# Reading a nanobody interface with XisI, one mutation at a time

The target is the XisI protein from the Terrabacteria group, and the binder is a 119-residue nanobody.

Target sequence: MDKLERYREYVQEFLVTQGSYKPSYGDVEVEQVFDTVRDHYQIVHVGWENKQRVYGCSIHIDIKDEKIWIQWNSTEIDIASELVSMGVPKQDIVIGFHSPFKRQFTDYAVG

Starting design: QWQLVESGGGLVQAGGSLRLSCTASGFAVSSLLMGWYRQTAGNEREWVAFIYRVGATRYADSVKGRFTISRDNAKNTVYLQMNSLKPEDTAVYYCAAPKVTGGRTDFYWGQGTPVTVSS

Modelled complex:
């Protein structure tokens, strides 16, 4: 199995674990939005909290340039650390929600 | 046809231990993420533990340090070793596997094995 296929499996497996937690507030669904053709992977919250519409992406991961890009994370989970524990080298992880300048002060790849 | 069969549940006193088993057929437990959930009456199922394809494990905060998920690929079985059991661990325990069909991921569940922890 090549590296790209392994990374697709790792990202999907990780996000399945994140989509299995049910929020305890309101009538909100947690959806797994996986595009394995273009390598875009999201967890999206959709529903209602009392009288307010809830819609938002809590995690967005891309696979591009043979690296895993953590583009958005509004959760308390250290996604990069989880990926490392699954076998992803730090040099293949990009903290996409940091500016390129800030990425230089991490153990992960700049781009 | 995928099947998951849980066993090993029962009645145990607080502080005791139980080992749950989940034997799979139709697929290899080493080929995908496997998990344990539990459910009390009137509540939704609660995640307990995962074992990733590569063998890495994760646990709910309420069970960390007390429960251990593992697998035996030769027996096609996933285990949940439950130590230092508390009355709040009383639930029906379910084995779970993700199944991808038509680009969608659904969980496939076993029938459950009841665990009662008496004080």
């Amino acid at each position: 199995m090549d590296k790209l296929e392994r990374y697709r499996e790792y990202v999907q497996e990780f996000l399945v674990t994140q989509g299995s937690y049910k929020p305890s507030y309101g009538d909100v669904e947690v959806e797994q939005v996986f595009d394995t053709v273009r390598d875009h992977y999201q967890i999206v919250h959709v529903g209602w909290e009392n009288k307010q519409r809830v819609y938002g992406c809590s995690i967005h991961i891309d696979i591009k340039d043979e690296k895993i890009w953590i583009q958005w994370n509004s959760t308390e989970i250290d996604i990069a650390s989880e990926l490392v524990s699954m076998g992803v080298p730090k040099q293949d992880i990009v903290i996409g929600f940091h500016s390129p300048f800030k990425r230089q002060f991490t153990d992960y790849a700049v781009g | 046809q995928w099947q998951l069969v849980e066993s090993g549940g029962g009645l145990v006193q607080a502080g005791g231990s139980l080992r749950l088993s989940c034997t799979a057929s139709g697929f290899a437990v080493s080929s995908l993420l496997m998990g344990w959930y539990r459910q009390t009456a009137g509540n939704e199922r609660e995640w307990v533990a995962f074992i990733y394809r590569v063998g890495a494990t994760r646990y709910a905060d309420s069970v960390k340090g007390r429960f251990t998920i593992s697998r035996d690929n030769a027996k096609n079985t996933v285990y949940l070793q439950m130590n230092s059991l508390k009355p709040e661990d009383t639930a029906v325990y379910y084995c779970a596997a993700p199944k991808v069909t038509g680009g969608r991921t659904d969980f496939y569940w076993g029938q459950g094995t009841p665990v009662t922890v008496s004080s």

The starting design sits against a helical face of the target. From the binder's CDR2 loop, Phe50 and Tyr52 meet target Thr17, Tyr52 and Val54 reach target Met86, Arg53 forms salt bridges with target Glu9 and Glu13, and Arg58 pairs with target Glu82. Around this loop, Leu33 in CDR1 rests on target Glu13 and Thr17, framework Trp47 on target Tyr21, and Phe107 in CDR3 on target Ser20.

All structures and binding effects described here are computed rather than measured. Residues are numbered sequentially along each chain, not by an antibody scheme.

## Round 1: Lys99Leu

Binder Lys99, in CDR3, has no lasting contact with the target. Following Lys99Leu, the complex is predicted to be about equally stable, so the starting design stays.

Leucine finds no steady partner either. Elsewhere, binder Arg104 gains a salt bridge to target Glu29 and binder Thr105 a backbone hydrogen bond to target Gln32, without evident benefit.

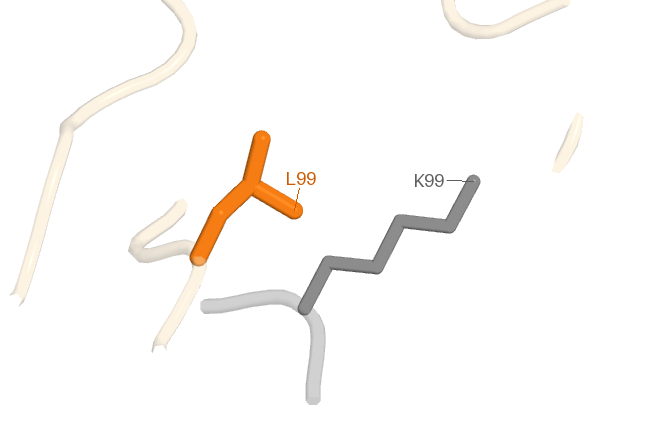
Lys99Leu, with the old side chain gray and the new one orange; target residues, blue in close-ups, are too distant to appear here. Only one of the repeated predictions is pictured each time, with dashes for its possible hydrogen bonds; the text counts only contacts that most of the models share.

## Round 2: Tyr52Arg

Binder Tyr52, in CDR2, lies against target Glu13, Thr17 and Met86. The sequence containing Tyr52Arg is predicted to bind far more loosely than the starting design and is dropped.

The variant cannot be placed reliably on the target. Arginine could in principle pair with a nearby glutamate, but its flexible, charged chain probably replaces a broad aromatic ring poorly.

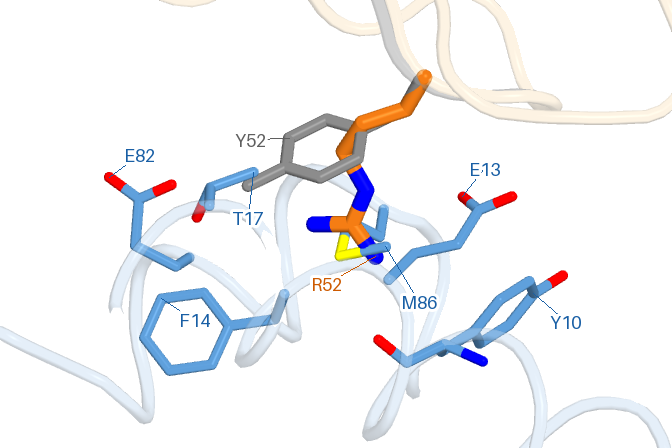
Tyr52Arg laid onto the earlier pose, among target Tyr10, Glu13, Phe14, Thr17, Glu82 and Met86.

## Round 3: Ala56Gly

Binder Ala56, in CDR2, only grazes target Ser85. The computed call on Ala56Gly is far worse than the starting design.

No dependable binding arrangement emerges, and so faint a contact does not explain the loss. Glycine may make the loop too flexible to hold its shape.

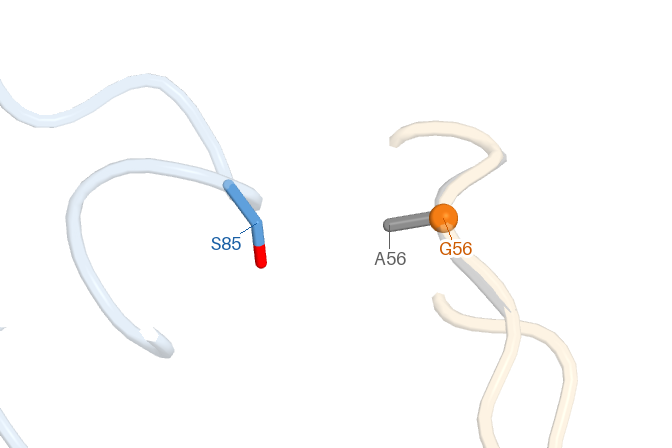
Ala56Gly laid onto the earlier pose, beside target Ser85.

## Round 4: Tyr52Ser

Tyr52Ser removes the binder ring that contacts target Glu13, Thr17 and Met86. Compared with the best design so far, its predicted binding is judged far worse.

Its placement is uncertain. Serine keeps a hydroxyl but lacks tyrosine's reach and surface, which, together with the arginine result, suggests that the ring matters.

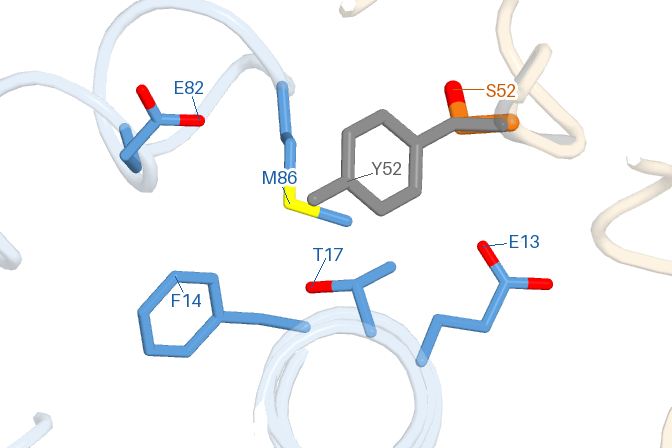
Tyr52Ser overlaid on the earlier pose, with target Glu13, Phe14, Thr17, Glu82 and Met86.

## Round 5: Phe107Ser

Binder Phe107, in CDR3, leans on target Ser20. According to the prediction, the Phe107Ser variant binds worse than the best design so far.

The modelled complex is too uncertain to reveal new contacts. A small polar side chain probably gives up packing that phenylalanine supplies.

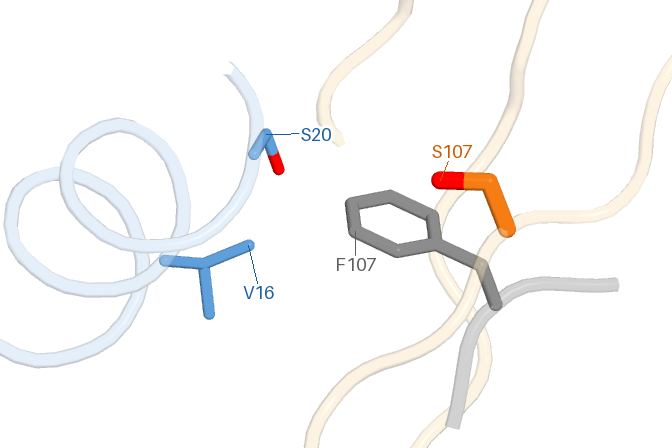
Phe107Ser with target Val16 and Ser20.

## Round 6: Leu33Lys

Binder Leu33, in CDR1, touches target Glu13 and Thr17 and makes a backbone hydrogen bond to that glutamate. The expected effect of Leu33Lys is to weaken binding, so leucine stays.

No trustworthy pose results. Despite the neighbouring negative charge, the site may prefer a nonpolar group, since stripping water from lysine is costly.

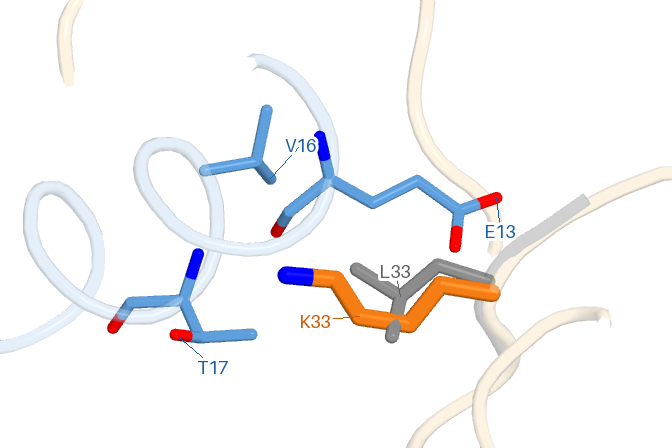
Leu33Lys laid onto the earlier pose, near target Glu13, Val16 and Thr17.

## Round 7: Phe107Ile

This mutation swaps the binder ring beside target Ser20 for a branched hydrocarbon. Following Phe107Ile, the modelled complex is less stable than the starting one.

Its geometry is unresolved. With both serine and isoleucine falling short, phenylalanine's size or flat shape seems to count here, beyond being nonpolar.

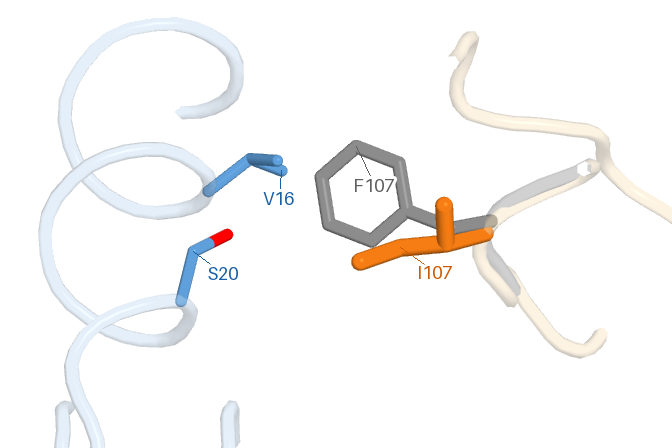
Phe107Ile overlaid on the earlier pose, with target Val16 and Ser20.

## Round 8: Ala56Ser

Ala56Ser adds a hydroxyl to the binder residue that brushes target Ser85. The sequence containing it is predicted to bind far more loosely than the starting design.

There is no reliable pose to interpret. Since removing the methyl and extending it both hurt, alanine may suit the local shape of CDR2 closely.

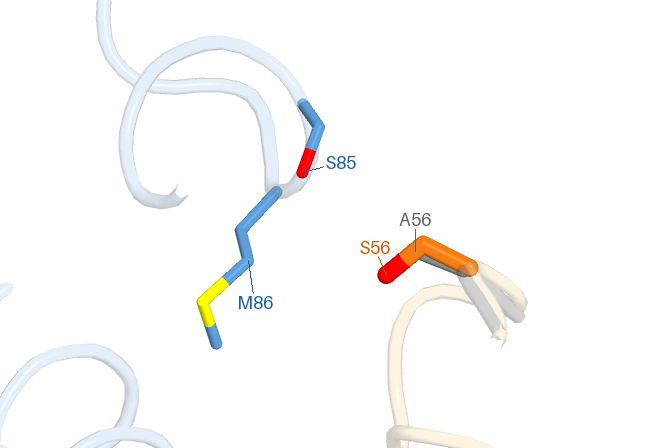
Ala56Ser laid onto the earlier pose, beside target Ser85 and Met86.

## Round 9: Phe50Leu

Binder Phe50, in CDR2, presses against target Thr17. For Phe50Leu, the predicted verdict is far worse, and the starting design remains the best design so far.

The variant does not settle convincingly on the target. Leucine is hydrophobic too, but probably cannot fill the space the ring occupies against the helix.

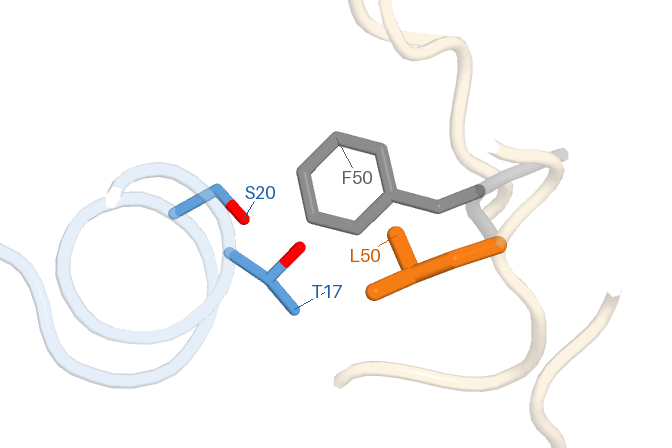
Phe50Leu with target Thr17 and Ser20.

## Round 10: Thr105Val

Binder Thr105, in CDR3, makes only glancing contact with target Val16 and Gln32. When the Thr105Val variant is weighed against the best design so far, its computed binding is better, and the mutation is carried forward.

Valine nestles against target Val16 and Phe34. It has a methyl where threonine has a hydroxyl, which likely suits this nonpolar patch. The pose also shifts: binder Trp47 gains packing with target Thr17 and Ser20, and binder Phe50 with target Val16. Meanwhile binder Leu33 leaves target Thr17 and binder Phe107 leaves target Ser20, so the gain may reflect the whole rearrangement.

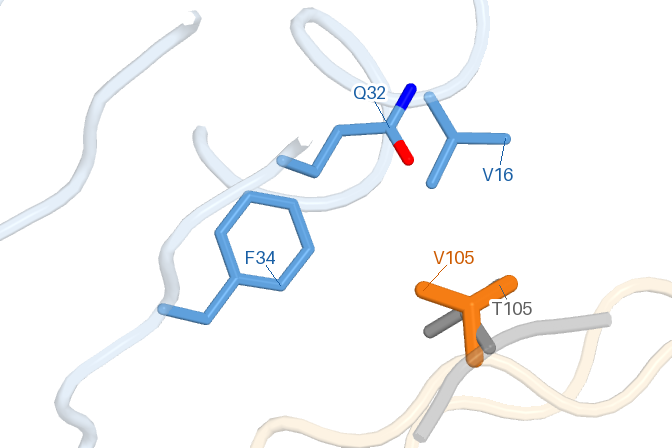
Thr105Val with target Val16, Gln32 and Phe34.

## Round 11: Val100Ile

In the design carrying Val105, binder Val100 in CDR3 sits against target Gln12 and Phe34. According to the prediction, the Val100Ile variant binds far better, and it becomes the best design so far.

Isoleucine keeps target Gln12 and trades Phe34 for Glu13 and Val16. Its extra carbon plausibly lets it lie more snugly along the helix, where even polar residues offer hydrocarbon stems to pack against.

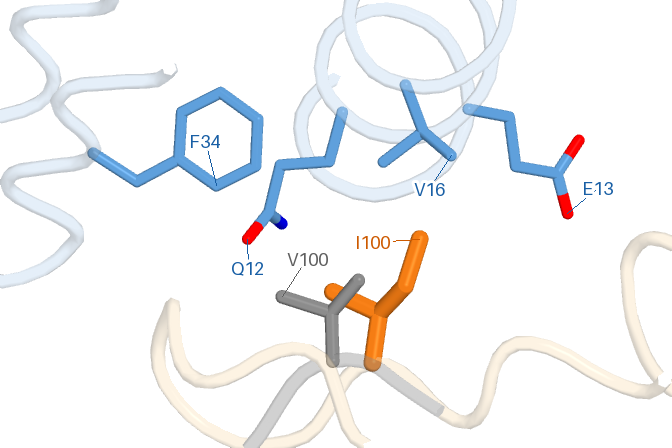
Val100Ile with target Gln12, Glu13, Val16 and Phe34.

## Round 12: Val105Tyr

Binder Val105 contacts target Val16 and Phe34. What Val105Tyr does to predicted binding is weaken it greatly, so valine is retained.

Tyrosine keeps target Val16 but loses Phe34. Binder Trp47 and Arg58 lose packing with target Thr17, as does binder Phe50 with target Val16, while binder Leu33 and Arg53 gain it with target Thr17 and Glu13, respectively. The ring may be too bulky for the previous fit.

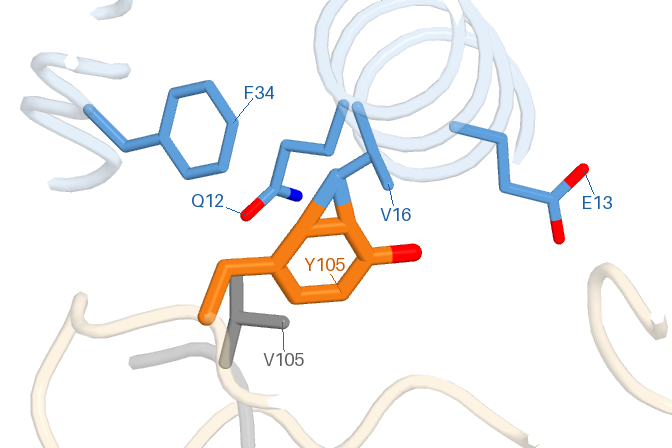
Val105Tyr with target Gln12, Glu13, Val16 and Phe34.

## Round 13: Tyr52Ser

Tyr52Ser is now made alongside Ile100 and Val105, in a design where binder Tyr52 rests on target Thr17 and Met86. Following the mutation, the complex is predicted to be far less stable.

Again the nanobody has no reliable placement. The improved CDR3 apparently cannot compensate for the missing ring.

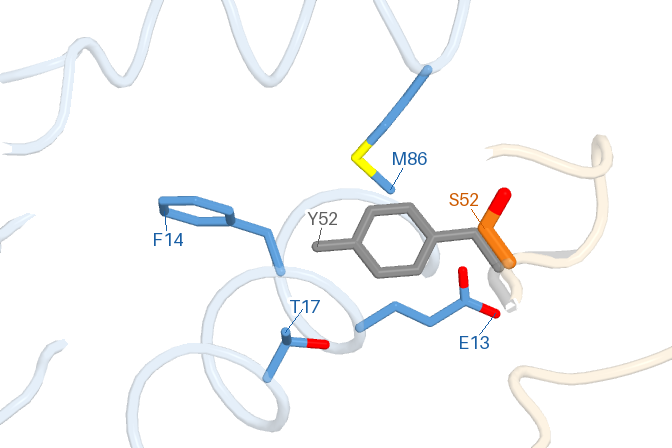
Tyr52Ser laid onto the earlier pose, with target Glu13, Phe14, Thr17 and Met86.

## Round 14: Val105Ala

Val105Ala trims the binder side chain that spans target Val16 and Phe34. This sequence is expected to bind far more loosely than the best design so far.

Alanine reaches only target Val16. The surrounding contacts change as they do with tyrosine, and binder Phe107 also meets target Val16. Taken together, the variants suggest that position 105 needs a medium-sized nonpolar group that engages target Phe34.

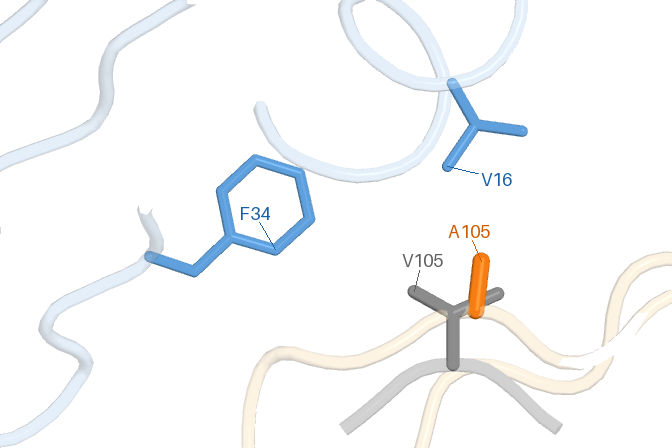
Val105Ala with target Val16 and Phe34.

## Round 15: Val54Thr

Binder Val54, in CDR2, is tucked against target Tyr10 and Met86. The computed call on Val54Thr is far worse than the best design so far.

Threonine keeps both partners, but probably pays for bringing a hydroxyl into a nonpolar site. Binder Trp47, Phe50 and Arg58 lose the same packing as in round 12, while binder Leu33 gains target Thr17 and binder Arg53 gains target Tyr10.

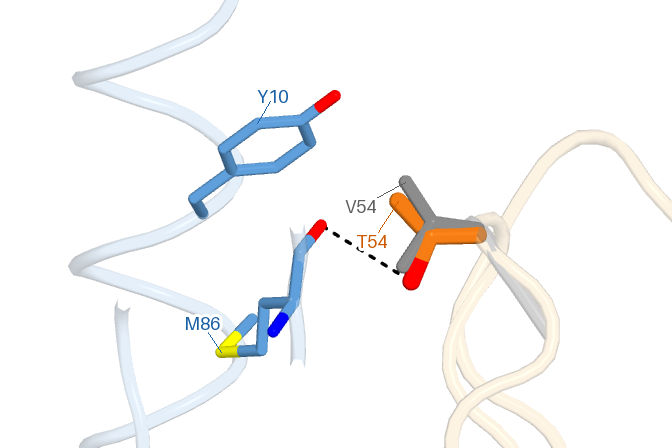
Val54Thr with target Tyr10 and Met86.

## Round 16: Gly102Ala

Binder Gly102, in CDR3, just skims target Thr36. Set against the best design so far, the Gly102Ala variant is judged roughly equivalent in predicted binding and is not adopted.

Alanine makes the same marginal contact, suggesting that a methyl at this edge of the interface changes little.

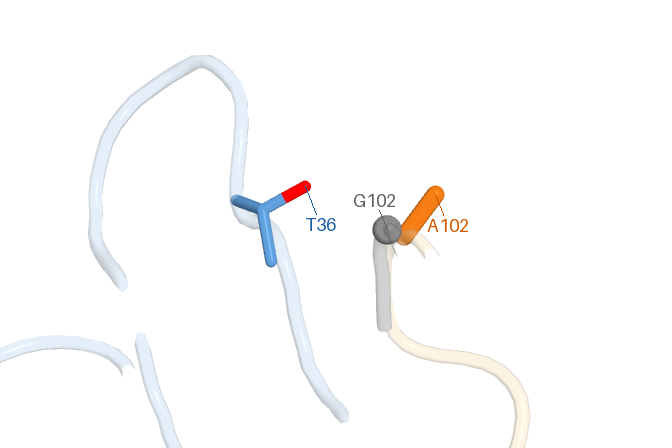
Gly102Ala beside target Thr36.

## Round 17: Pro98Val

Binder Pro98, in CDR3, lies against target Val16. According to the prediction, the Pro98Val variant binds better than the best design so far, and the mutation is kept.

Local contacts do not explain this: valine hardly reaches target Val16, and binder Ile100 loses its packing there too. Farther away, binder Arg58 gains a hydrogen bond to the backbone of target Glu82. Releasing proline's backbone constraint may let the nanobody seat itself more favorably.

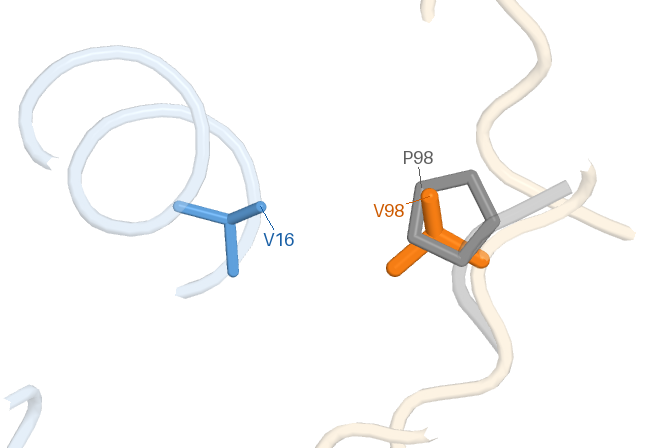
Pro98Val beside target Val16.

## The resulting design

The best design overall combines Thr105Val, Val100Ile and Pro98Val. It is predicted to bind far better than the start, and its interface is modelled with confidence.

Final sequence: QWQLVESGGGLVQAGGSLRLSCTASGFAVSSLLMGWYRQTAGNEREWVAFIYRVGATRYADSVKGRFTISRDNAKNTVYLQMNSLKPEDTAVYYCAAVKITGGRVDFYWGQGTPVTVSS

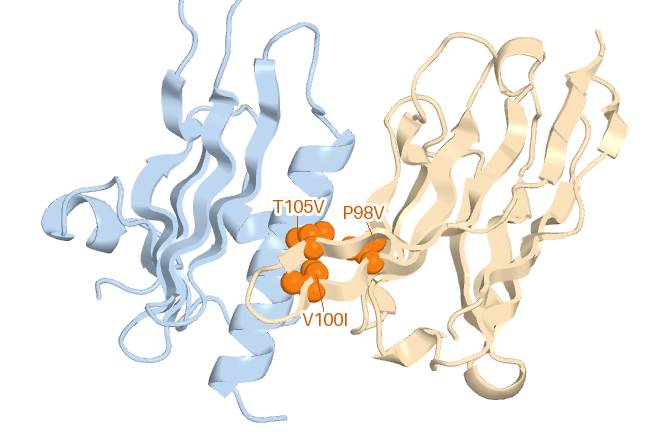
The whole final complex, with the target pale blue, the binder pale orange and side chains that differ from the start as orange spheres.

## What this target wants from a binder

The predictions favor an aromatic centre in CDR2, with binder Phe50 over target Val16, Thr17 and Ser20, and binder Tyr52 against target Glu13, Thr17 and Met86. Around it, they favor nonpolar Leu33 beside target Glu13 and Val16, Val54 beside target Tyr10, and alanine at binder position 56.

Polar contacts border this centre in the final model. Binder Arg53 pairs with target Glu9 and Glu13, and binder Arg58 with target Glu82, while binder Tyr37 and Asp61 hydrogen-bond to target Ser20 and Tyr21, respectively. No round mutates these positions, so their individual worth is untested.

In CDR3, the predictions favor branched hydrophobic residues: Val105 on target Val16 and Phe34, Ile100 along target Gln12 and Glu13, and valine over proline at 98. The mutations tried at binder positions 99 and 102 make little difference.

The changes to avoid, by these predictions, are removing the binder's rings at 50 or 52 (or at 107, at least in the starting pose), introducing charge at 33 or a hydroxyl at 54, replacing Ala56 with glycine or serine, and making position 105 much larger or smaller than valine.